# Fitting an antibody to a leucine patch ringed with charge

How do you cover a greasy patch of protein when charged side chains crowd its rim? Burying leucines is usually favourable, but stripping water from a neighbouring arginine or carboxylate has a price. That is the problem at this largely helical site on coenzyme PQQ synthesis protein D (PqqD) from Actinomycetota, and our binder is an antibody Fv. Every structure and binding verdict here comes from computation, with nothing measured.

The target: MAKASAVIKQSPEVISRAGPFGVVILAPRDIEPRLLEGSARLVWDLLSDWSTTENIAESLAELFGADHEVVARDVEMVINELIATEAIVVS

The starting design: VH: QITLKESGPTLVKPTQTLTLTCTFSGFSLSSKHLGFSWIRQPPGKALEWLASIDRGGKQHNNPSLKSRLTVTKDTSKNQVVLTMTNMDPVDTATYYCARLMRLGRRGLILYIWGQGTLVTVSS VL: DIQMTQSPSSLSTSVGDRVTITCRASQDIDDSLAWYQQKPGKAPKLLIYAADFLKSGVASRFSGSGSGTDFTFTISSLQPEDVATYFCQQTYSYPITFGQGTKLEIK

Predicted structure:
Amino acid sequence: MAKASAVIKQSPEVISRAGPFGVVILAPRDIEPRLLEGSARLVWDLLSDWSTTENIAESLAELFGADHEVVARDVEMVINELIATEAIVVS
Amino acid sequence: QITLKESGPTLVKPTQTLTLTCTFSGFSLSSKHLGFSWIRQPPGKALEWLASIDRGGKQHNNPSLKSRLTVTKDTSKNQVVLTMTNMDPVDTATYYCARLMRLGRRGLILYIWGQGTLVTVSS
Amino acid sequence: DIQMTQSPSSLSTSVGDRVTITCRASQDIDDSLAWYQQKPGKAPKLLIYAADFLKSGVASRFSGSGSGTDFTFTISSLQPEDVATYFCQQTYSYPITFGQGTKLEIK
């Protein structure tokens, strides 16, 4: 589980391509590409630079006009999945 | 409840320096973490980006106007200030400030715009 | 610099019609595209970001699609209040650039 204050970013070892359905990524621990769509795509885009789970949640709550706590839970779930496949690195 | 409001002179003489202020309020993020852009639109014409100040305080200027533009952010007053030197009648336009929201490195989104202020450059 | 080319430059159609506006980027910009509506005498208003994400509070008849260099903006059923000029913007990199706009009118 990523700490809320941890600084995280897309792994430089990930291969990615944007397409009409979302962003396809191939993470270091994956044997097949994965499709990131919807809010997962936006989380990925926000991780093109170093950020925190809290900063990502704040940005997406502003974009969606949504409750920060609801967005934060969804962001945490996406981030934990990306950590599990080593798609993102921790500073 | 988020608001942006441009203020400054509506009439400027050629060669003078224009100073416009954008006053913002209603954001949940601290003002030091907010980015902004200035955009103008000559009457009946397309939008032209002028300058941005990002959340880290870095300035980005339209290269066609680069030496004429300065953008600063005053977090204590919740203001973003555009200075544009050597005004000319062709610079007559409506000037907008906008909340610049970044989706990572490549998402330069002009999320919310002020109402704009018409600046006329004439003798 | 990334040039954005919109078509058509103007369009006149009837209430209830489907409206399609296209935007082409001079280079691959992934999904880094936004669409704005500007009603006469008003500031632009963000409708769509990241090519196909509808901003909160925007009517569901508006949609966007595309990636790479070719993007489409659609109004599924034109309403009288949709009379406006529509602009695309690449959100990919500085300098920020816009399409020249599409003026939409009702017959």

Binder residues carry HC or LC, for heavy or light chain, and are numbered sequentially along each chain. Residues without that label belong to the target.

At the start, CDR-H3 lies across the target's Leu42, Leu46, Glu62 and Leu63, while CDR-L1 and CDR-L2 gather around Arg41. Each candidate is built from, and compared with, the best design so far, which we call the incumbent.

## 1. HC 103 and 104

HC Leu103→Val + HC Gly104→His: a far worse predicted binder. In CDR-H3, HC Leu103 rests on Leu42 and Leu46, while HC Gly104 grazes Asp45, Leu46 and Ser48. The candidate has no reliable pose. Valine may fall short of the leucines, or histidine may crowd the helix.

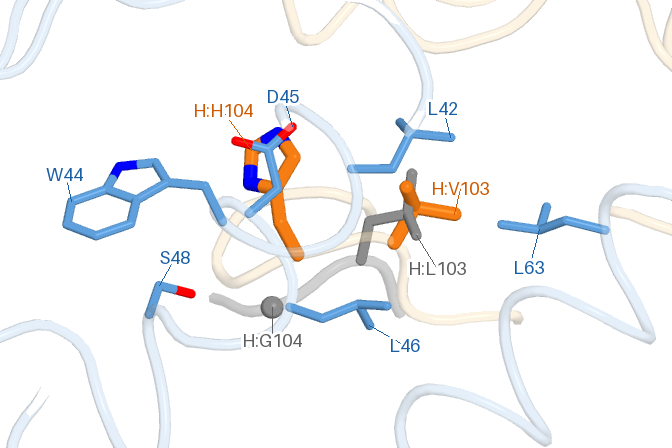
HC Leu103→Val + HC Gly104→His laid onto the incumbent's pose, with old side chains gray, new ones orange, and target residues, including Leu42, Asp45 and Leu46, blue. Only one of the repeated predictions is pictured each time, with dashes for its possible hydrogen bonds; some don't hold up in repeat predictions, and the text doesn't count them.

## 2. HC 55 and 104

With HC Arg55→Ser + HC Gly104→Tyr, interaction with the target is predicted to be strongly disfavoured. HC Arg55, in CDR-H2, only brushes Asn55. Again no dependable pose emerges, and again a ring replaces the glycine, which suggests there is little room at that position.

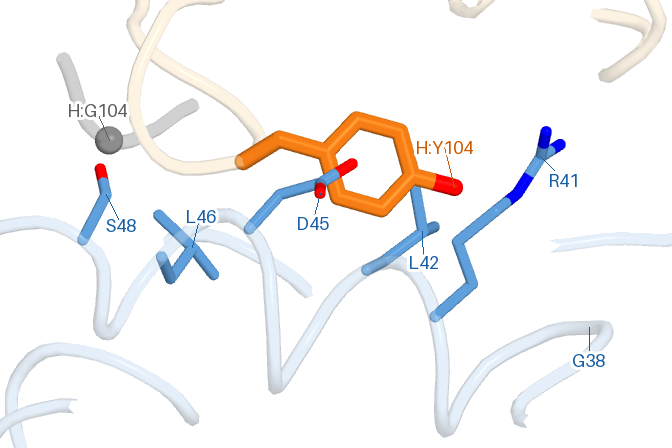
HC Gly104→Tyr laid onto the incumbent's pose, near Asp45, Leu46 and Ser48.

## 3. LC 31 and 52

Should the binder carry LC Asp31→Leu + LC Asp52→Asn, its predicted affinity rises sharply. Both aspartates form salt bridges with Arg41, but LC Asp31, in CDR-L1, also sits near the negative Asp45. Its replacement packs against Ala18, Gly22 and Arg41, while LC Asn52, in CDR-L2, holds Arg41 by a hydrogen bond. LC Asp30 loses its contact with Ala18.

So two salt bridges go, and the design improves. Plausibly, nonpolar packing and relief from repulsion outweigh them, though we cannot divide the credit. Both mutations carry forward in the new incumbent.

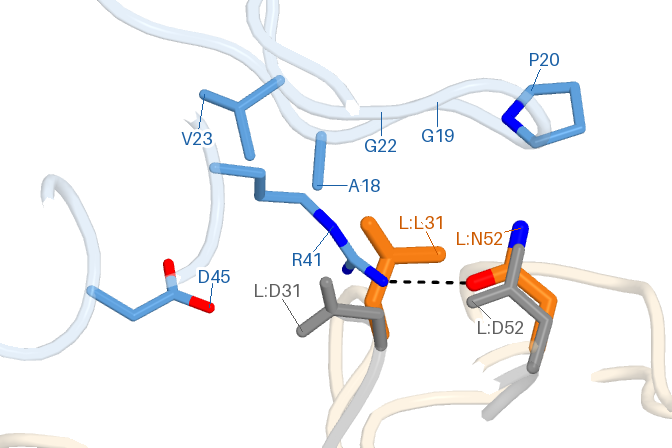
LC Asp31→Leu + LC Asp52→Asn, with Ala18, Gly22, Arg41 and Asp45.

## 4. HC 101 and 105, LC 55

The change is HC Met101→Leu + HC Arg105→Glu + LC Lys55→Gln, and the computed verdict is strongly destabilizing for binding. In CDR-H3, HC Met101 lies against Glu62 and Leu63, and the HC Arg105 backbone hydrogen-bonds to Ser48. LC Lys55, in CDR-L2, has no lasting target contact. Glutamate might be unwelcome near Asp45 and Asp49, but without a trustworthy pose that remains a guess.

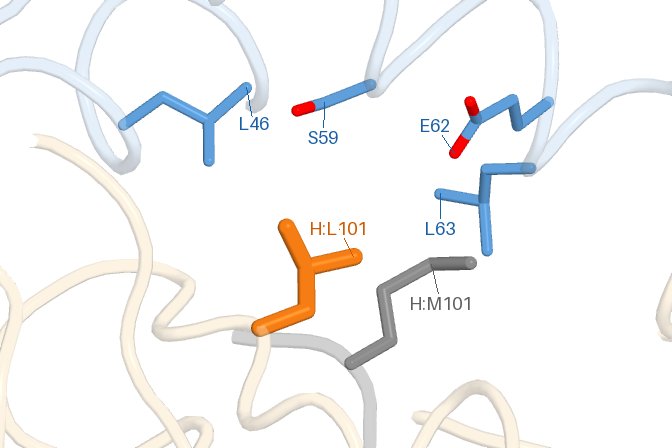
HC Met101→Leu, with Leu46, Ser59, Glu62 and Leu63.

## 5. HC 111 and LC 31

For HC Tyr111→Phe + LC Leu31→Asp, predicted binding is greatly weakened relative to the incumbent. In CDR-H3, phenylalanine packs against Glu62 and Leu63 but lacks tyrosine's hydrogen bonds to their backbone. LC Asp31 trades leucine's packing for the Arg41 salt bridge. LC Asn52 gains a hydrogen bond to the Pro20 backbone, while the LC Ala50 backbone loses one to Arg41. Either mutation could contribute to the decline.

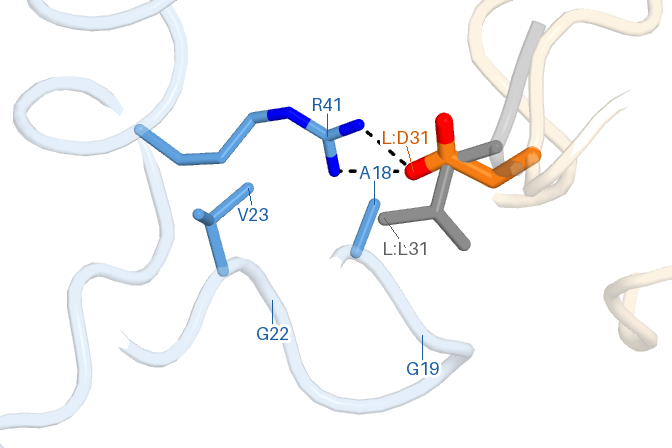
LC Leu31→Asp, with Ala18, Gly22 and Arg41.

## 6. LC 31 and 55

LC Leu31→Asp + LC Lys55→Gln is expected to leave the binder holding the target far less tightly. Around Arg41 and Pro20, the previous exchange repeats. LC Gln55 hydrogen-bonds to the Leu63 backbone, and HC Tyr111 stops doing so. HC Phe27 reaches Glu62 and HC Gly104 bonds backbone to backbone with Asp45, while HC Arg105 no longer packs against Ser48. The new contacts apparently cannot make up for the lost ones.

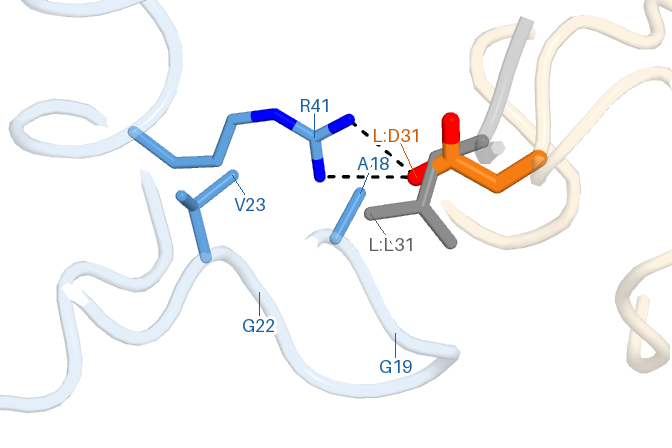
LC Leu31→Asp beside Ala18, Gly19, Gly22 and Arg41.

## 7. HC 105, LC 31 and 55

HC Arg105→Glu + LC Leu31→Asp + LC Lys55→Gln: a much worse binder, as modelled. HC Glu105 scarcely reaches Ser48. LC Asp31 pairs with Arg41, LC Gln55 bonds to the Leu63 backbone, and the heavy chain gains contacts with Glu62 and Asp45. However, hydrogen bonds from LC Ala50 to Arg41 and HC Tyr111 to Leu63 disappear, and LC Ser67 leaves Gly19. The restored aspartate is our recurring suspect.

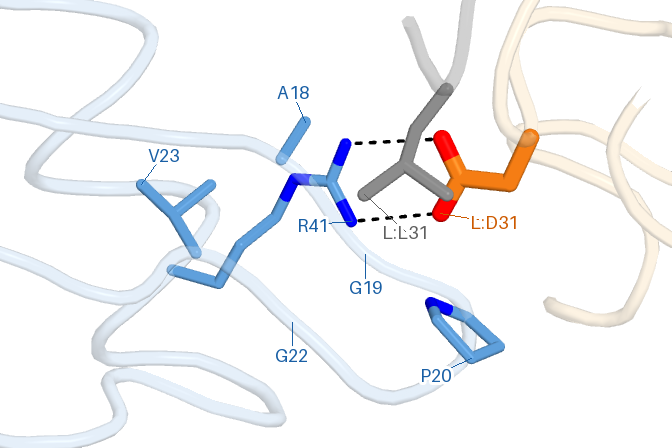
LC Leu31→Asp, with Ala18, Pro20, Gly22 and Arg41.

## 8. HC 101 and LC 31

Under HC Met101→Leu + LC Leu31→Asp, the modelled interaction is heavily disfavoured. One mutation reshapes the side chain over Glu62 and Leu63, and the other puts charge against Ala18 and Gly22. The result fits our suspicion of the aspartate, but the pose is too uncertain to confirm it.

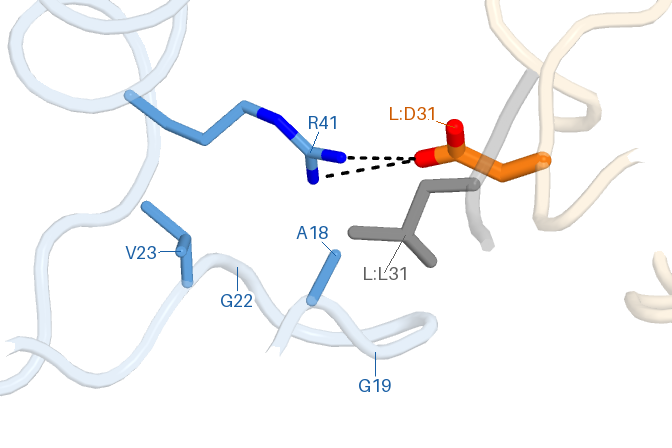
LC Leu31→Asp near Ala18, Gly22, Val23 and Arg41.

## 9. HC 101 and 111

Should the binder carry HC Met101→Leu + HC Tyr111→Phe, its computed affinity falls steeply. These look conservative, yet both alter residues that touch Leu63, introducing a branch and removing a hydroxyl. No convincing pose results, so the contacts cannot tell us why the loss is so large.

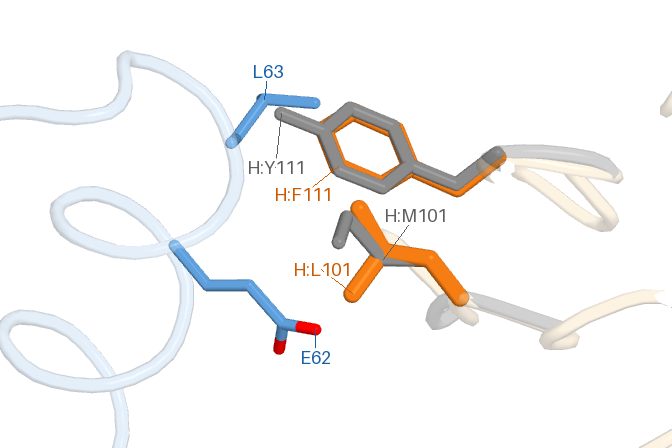
HC Met101→Leu + HC Tyr111→Phe laid onto the incumbent's pose, beside Glu62 and Leu63.

## 10. HC 101 and 105

Here the change is HC Met101→Leu + HC Arg105→Pro, and the predicted verdict is severely destabilizing for binding. The incumbent uses the HC Arg105 backbone to hydrogen-bond to Ser48. Proline restricts backbone geometry and has no amide hydrogen, so it may distort the loop. The candidate cannot be placed with confidence, and the leucine may share the blame.

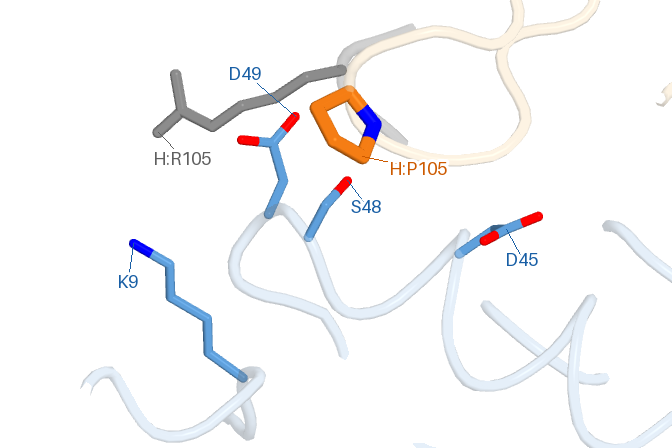
HC Arg105→Pro laid onto the incumbent's pose, near Lys9, Ser48 and Asp49.

## 11. HC 103 and LC 52

For HC Leu103→Lys + LC Asn52→Glu, the computed call is binding much weaker than the incumbent's. Lysine puts charge where leucine meets Leu46, and glutamate replaces Arg41's neutral partner with a longer, charged one. Both could be costly to bury, although we have no reliable pose to inspect.

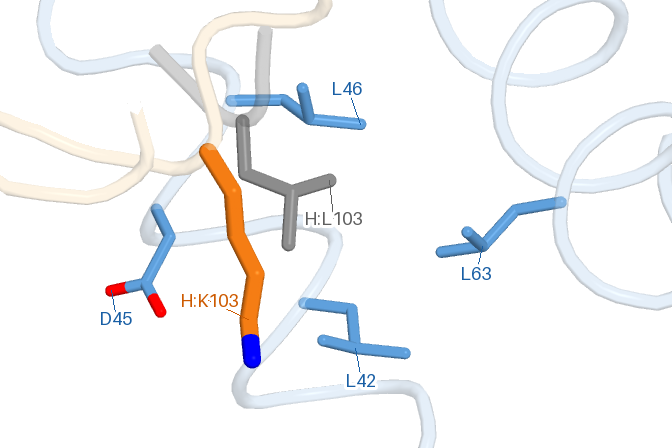
HC Leu103→Lys among Leu42, Asp45, Leu46 and Leu63.

## 12. HC 29 and 99

By prediction, HC Leu29→His + HC Arg99→Leu leaves the target bound far less tightly. HC Leu29, in CDR-H1, leans on Glu58, and HC Arg99, in CDR-H3, forms a salt bridge with Glu62. Neither replacement keeps a steady contact. Unlike in candidate 3, a salt bridge goes with nothing in return, which probably contributes.

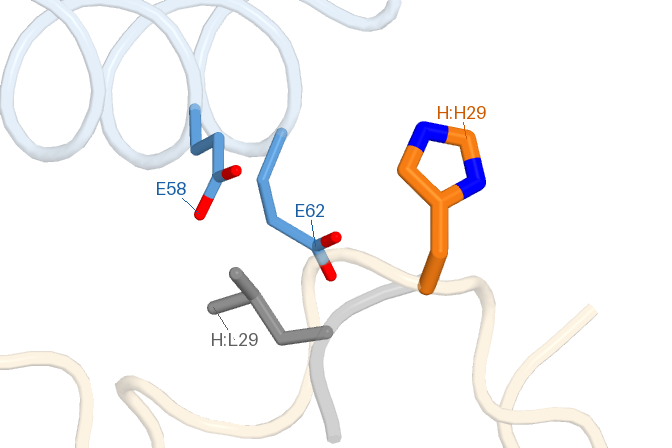
HC Leu29→His, with Glu58 and Glu62.

## 13. HC 99, 105 and 111

HC Arg99→Gln + HC Arg105→Leu + HC Tyr111→Leu: a far poorer predicted binder. These mutations remove the charge that pairs with Glu62, the arginine lying against Ser48, and the tyrosine that bonds to the Glu62 and Leu63 backbone. No firm pose survives, perhaps because CDR-H3 loses several footholds at once.

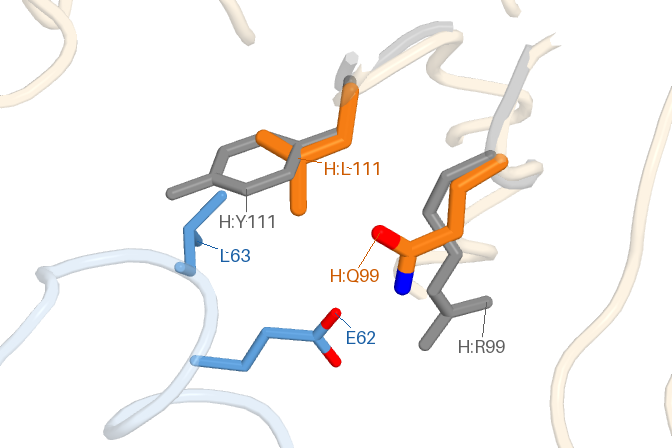
HC Arg99→Gln + HC Tyr111→Leu laid onto the incumbent's pose, beside Glu62 and Leu63.

## 14. HC 101 and 104, LC 49

With HC Met101→Tyr + HC Gly104→Phe + LC Tyr49→Phe, interaction is expected to be strongly disfavoured. LC Tyr49 is a framework residue covering Leu42 and Leu63. The pose is unresolved, as it is whenever a ring replaces HC Gly104. Crowding there is a reasonable inference, though other mutations accompany each case.

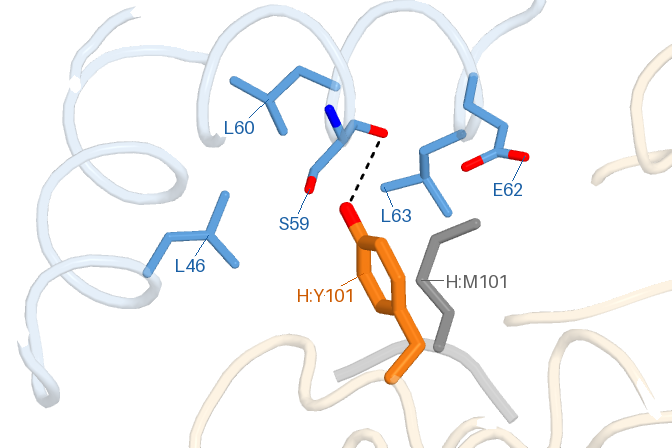
HC Met101→Tyr, with Leu46, Ser59, Glu62 and Leu63.

## 15. LC 31 and 52

Should the binder carry LC Leu31→Gly + LC Asn52→Asp, its modelled affinity drops a long way. Glycine gives up the packing against Ala18, Gly22 and Arg41, while LC Asp52 regains its salt bridge to Arg41. This suggests that leucine offers more than the mere absence of charge, although the aspartate could carry its own cost.

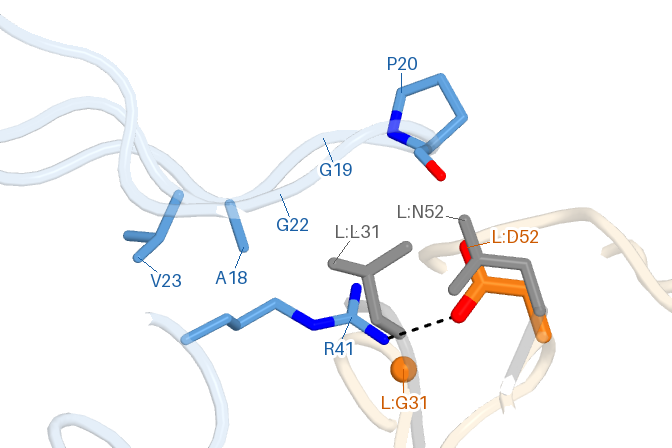
LC Leu31→Gly + LC Asn52→Asp, with Ala18, Gly22 and Arg41.

## 16. HC 101 and LC 49

The change is HC Met101→Tyr + LC Tyr49→Val, and the computed verdict is destabilizing for binding. HC Tyr101 touches Ser59 and Leu63 and hydrogen-bonds to the Ser59 backbone, but gives up Glu62. LC Val49 keeps Leu63 and loses Leu42. LC Ser56 gains packing against Phe64, while HC Tyr111 loses its bond to Leu63. Thinner coverage of the leucine patch may explain the decline.

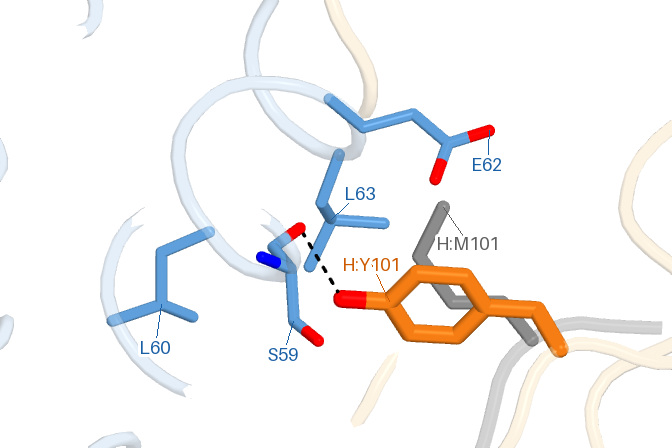
HC Met101→Tyr beside Ser59, Leu60, Glu62 and Leu63.

## 17. HC 101 and 111, LC 55

For HC Met101→Leu + HC Tyr111→Phe + LC Lys55→Gln, predicted binding is improved relative to the incumbent. HC Leu101 and HC Phe111 both pack against Glu62 and Leu63, the tyrosine's hydrogen bonds are gone, and LC Gln55 just grazes Leu63. All three mutations carry forward in the new incumbent.

Now recall candidate 9, which differs only in keeping LC Lys55. In this background, glutamine turns a large loss into a gain. Its faint contact does not explain that, though a neutral neighbour may suit the more hydrophobic pair. Nor is it a general remedy, since candidates 4, 6 and 7 also contain it.

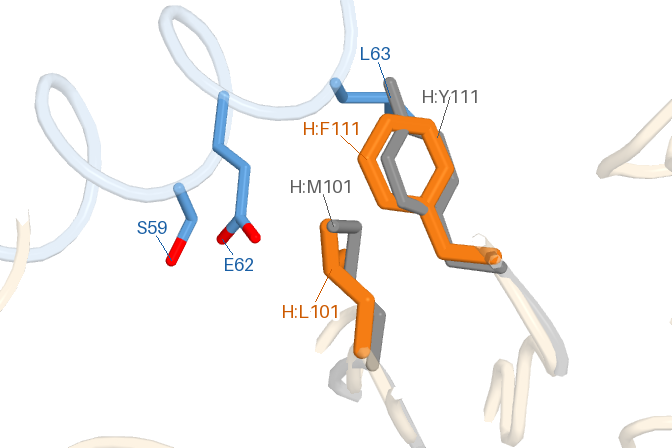
HC Met101→Leu + HC Tyr111→Phe, with Ser59, Glu62 and Leu63.

## 18. HC 111 and LC 53

HC Phe111→Ser + LC Phe53→Tyr is expected to leave the binder gripping far less tightly. Serine exchanges packing against Glu62 and Leu63 for a hydrogen bond to Glu62. In CDR-L2, LC Tyr53 keeps the contacts with Gly38, Arg41 and Leu42 and adds a hydrogen bond to the Gly38 backbone. LC Leu31 reaches Gly19 and LC Ser56 packs against Phe64, but LC Ala50 loses its bond to Arg41. Losing the heavy-chain ring plausibly outweighs these gains.

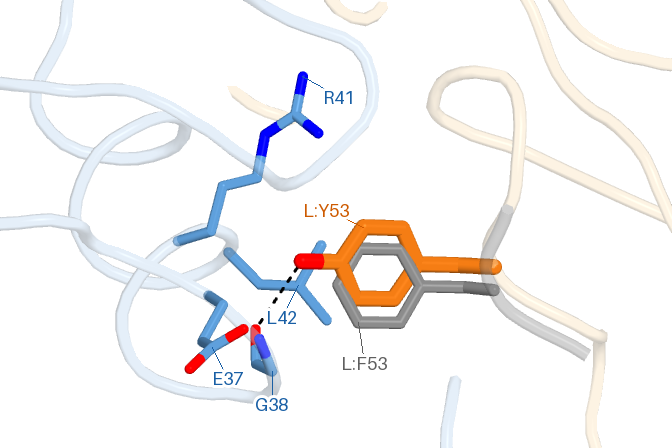
LC Phe53→Tyr, with Gly38, Arg41 and Leu42.

## What this target wants

The overall best is candidate 17, predicted to bind far better than the start, with a confidently modelled interface. It carries HC Met101→Leu + HC Tyr111→Phe + LC Asp31→Leu + LC Asp52→Asn + LC Lys55→Gln.

The final design: VH: QITLKESGPTLVKPTQTLTLTCTFSGFSLSSKHLGFSWIRQPPGKALEWLASIDRGGKQHNNPSLKSRLTVTKDTSKNQVVLTMTNMDPVDTATYYCARLLRLGRRGLILFIWGQGTLVTVSS VL: DIQMTQSPSSLSTSVGDRVTITCRASQDIDLSLAWYQQKPGKAPKLLIYAANFLQSGVASRFSGSGSGTDFTFTISSLQPEDVATYFCQQTYSYPITFGQGTKLEIK

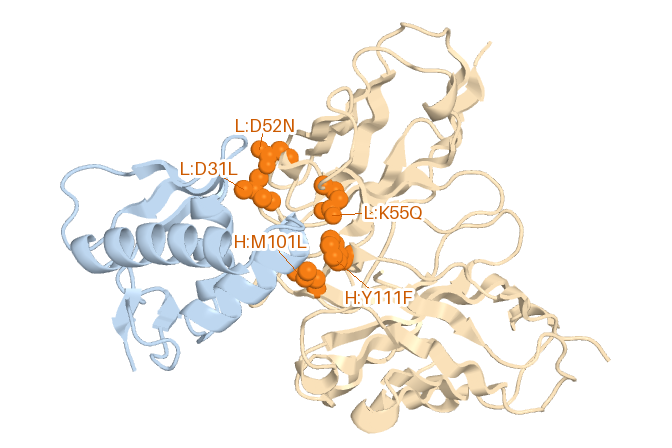
The whole final complex, with the target pale blue, the binder pale orange, and side chains that differ from the start as orange spheres.

Around Arg41, the predictions favour packing and neutral hydrogen bonds over added salt bridges. That means leucine at LC 31 reaching Ala18 and Gly22, asparagine at LC 52, and support from the LC Phe53 ring and the LC Ala50 backbone.

Over Leu42, Leu46 and Leu63, they favour substantial nonpolar or aromatic side chains: HC Leu101, HC Leu103, HC Phe111 and LC Tyr49. The pair at HC 101 and 111 comes out ahead only alongside LC Gln55. At the rim, the best design keeps HC Arg99 paired with Glu62, HC Leu29 against Glu58, and HC Arg105 against Ser48 and Asp49.

The predictions argue against aspartate or glycine at LC 31, acids at LC 52, rings at HC 104, replacing either of those arginines, and shrinking or charging the side chains over the leucine patch. These warnings all come from combined mutations, so treat them as inferences, and judge each side chain together with its neighbours.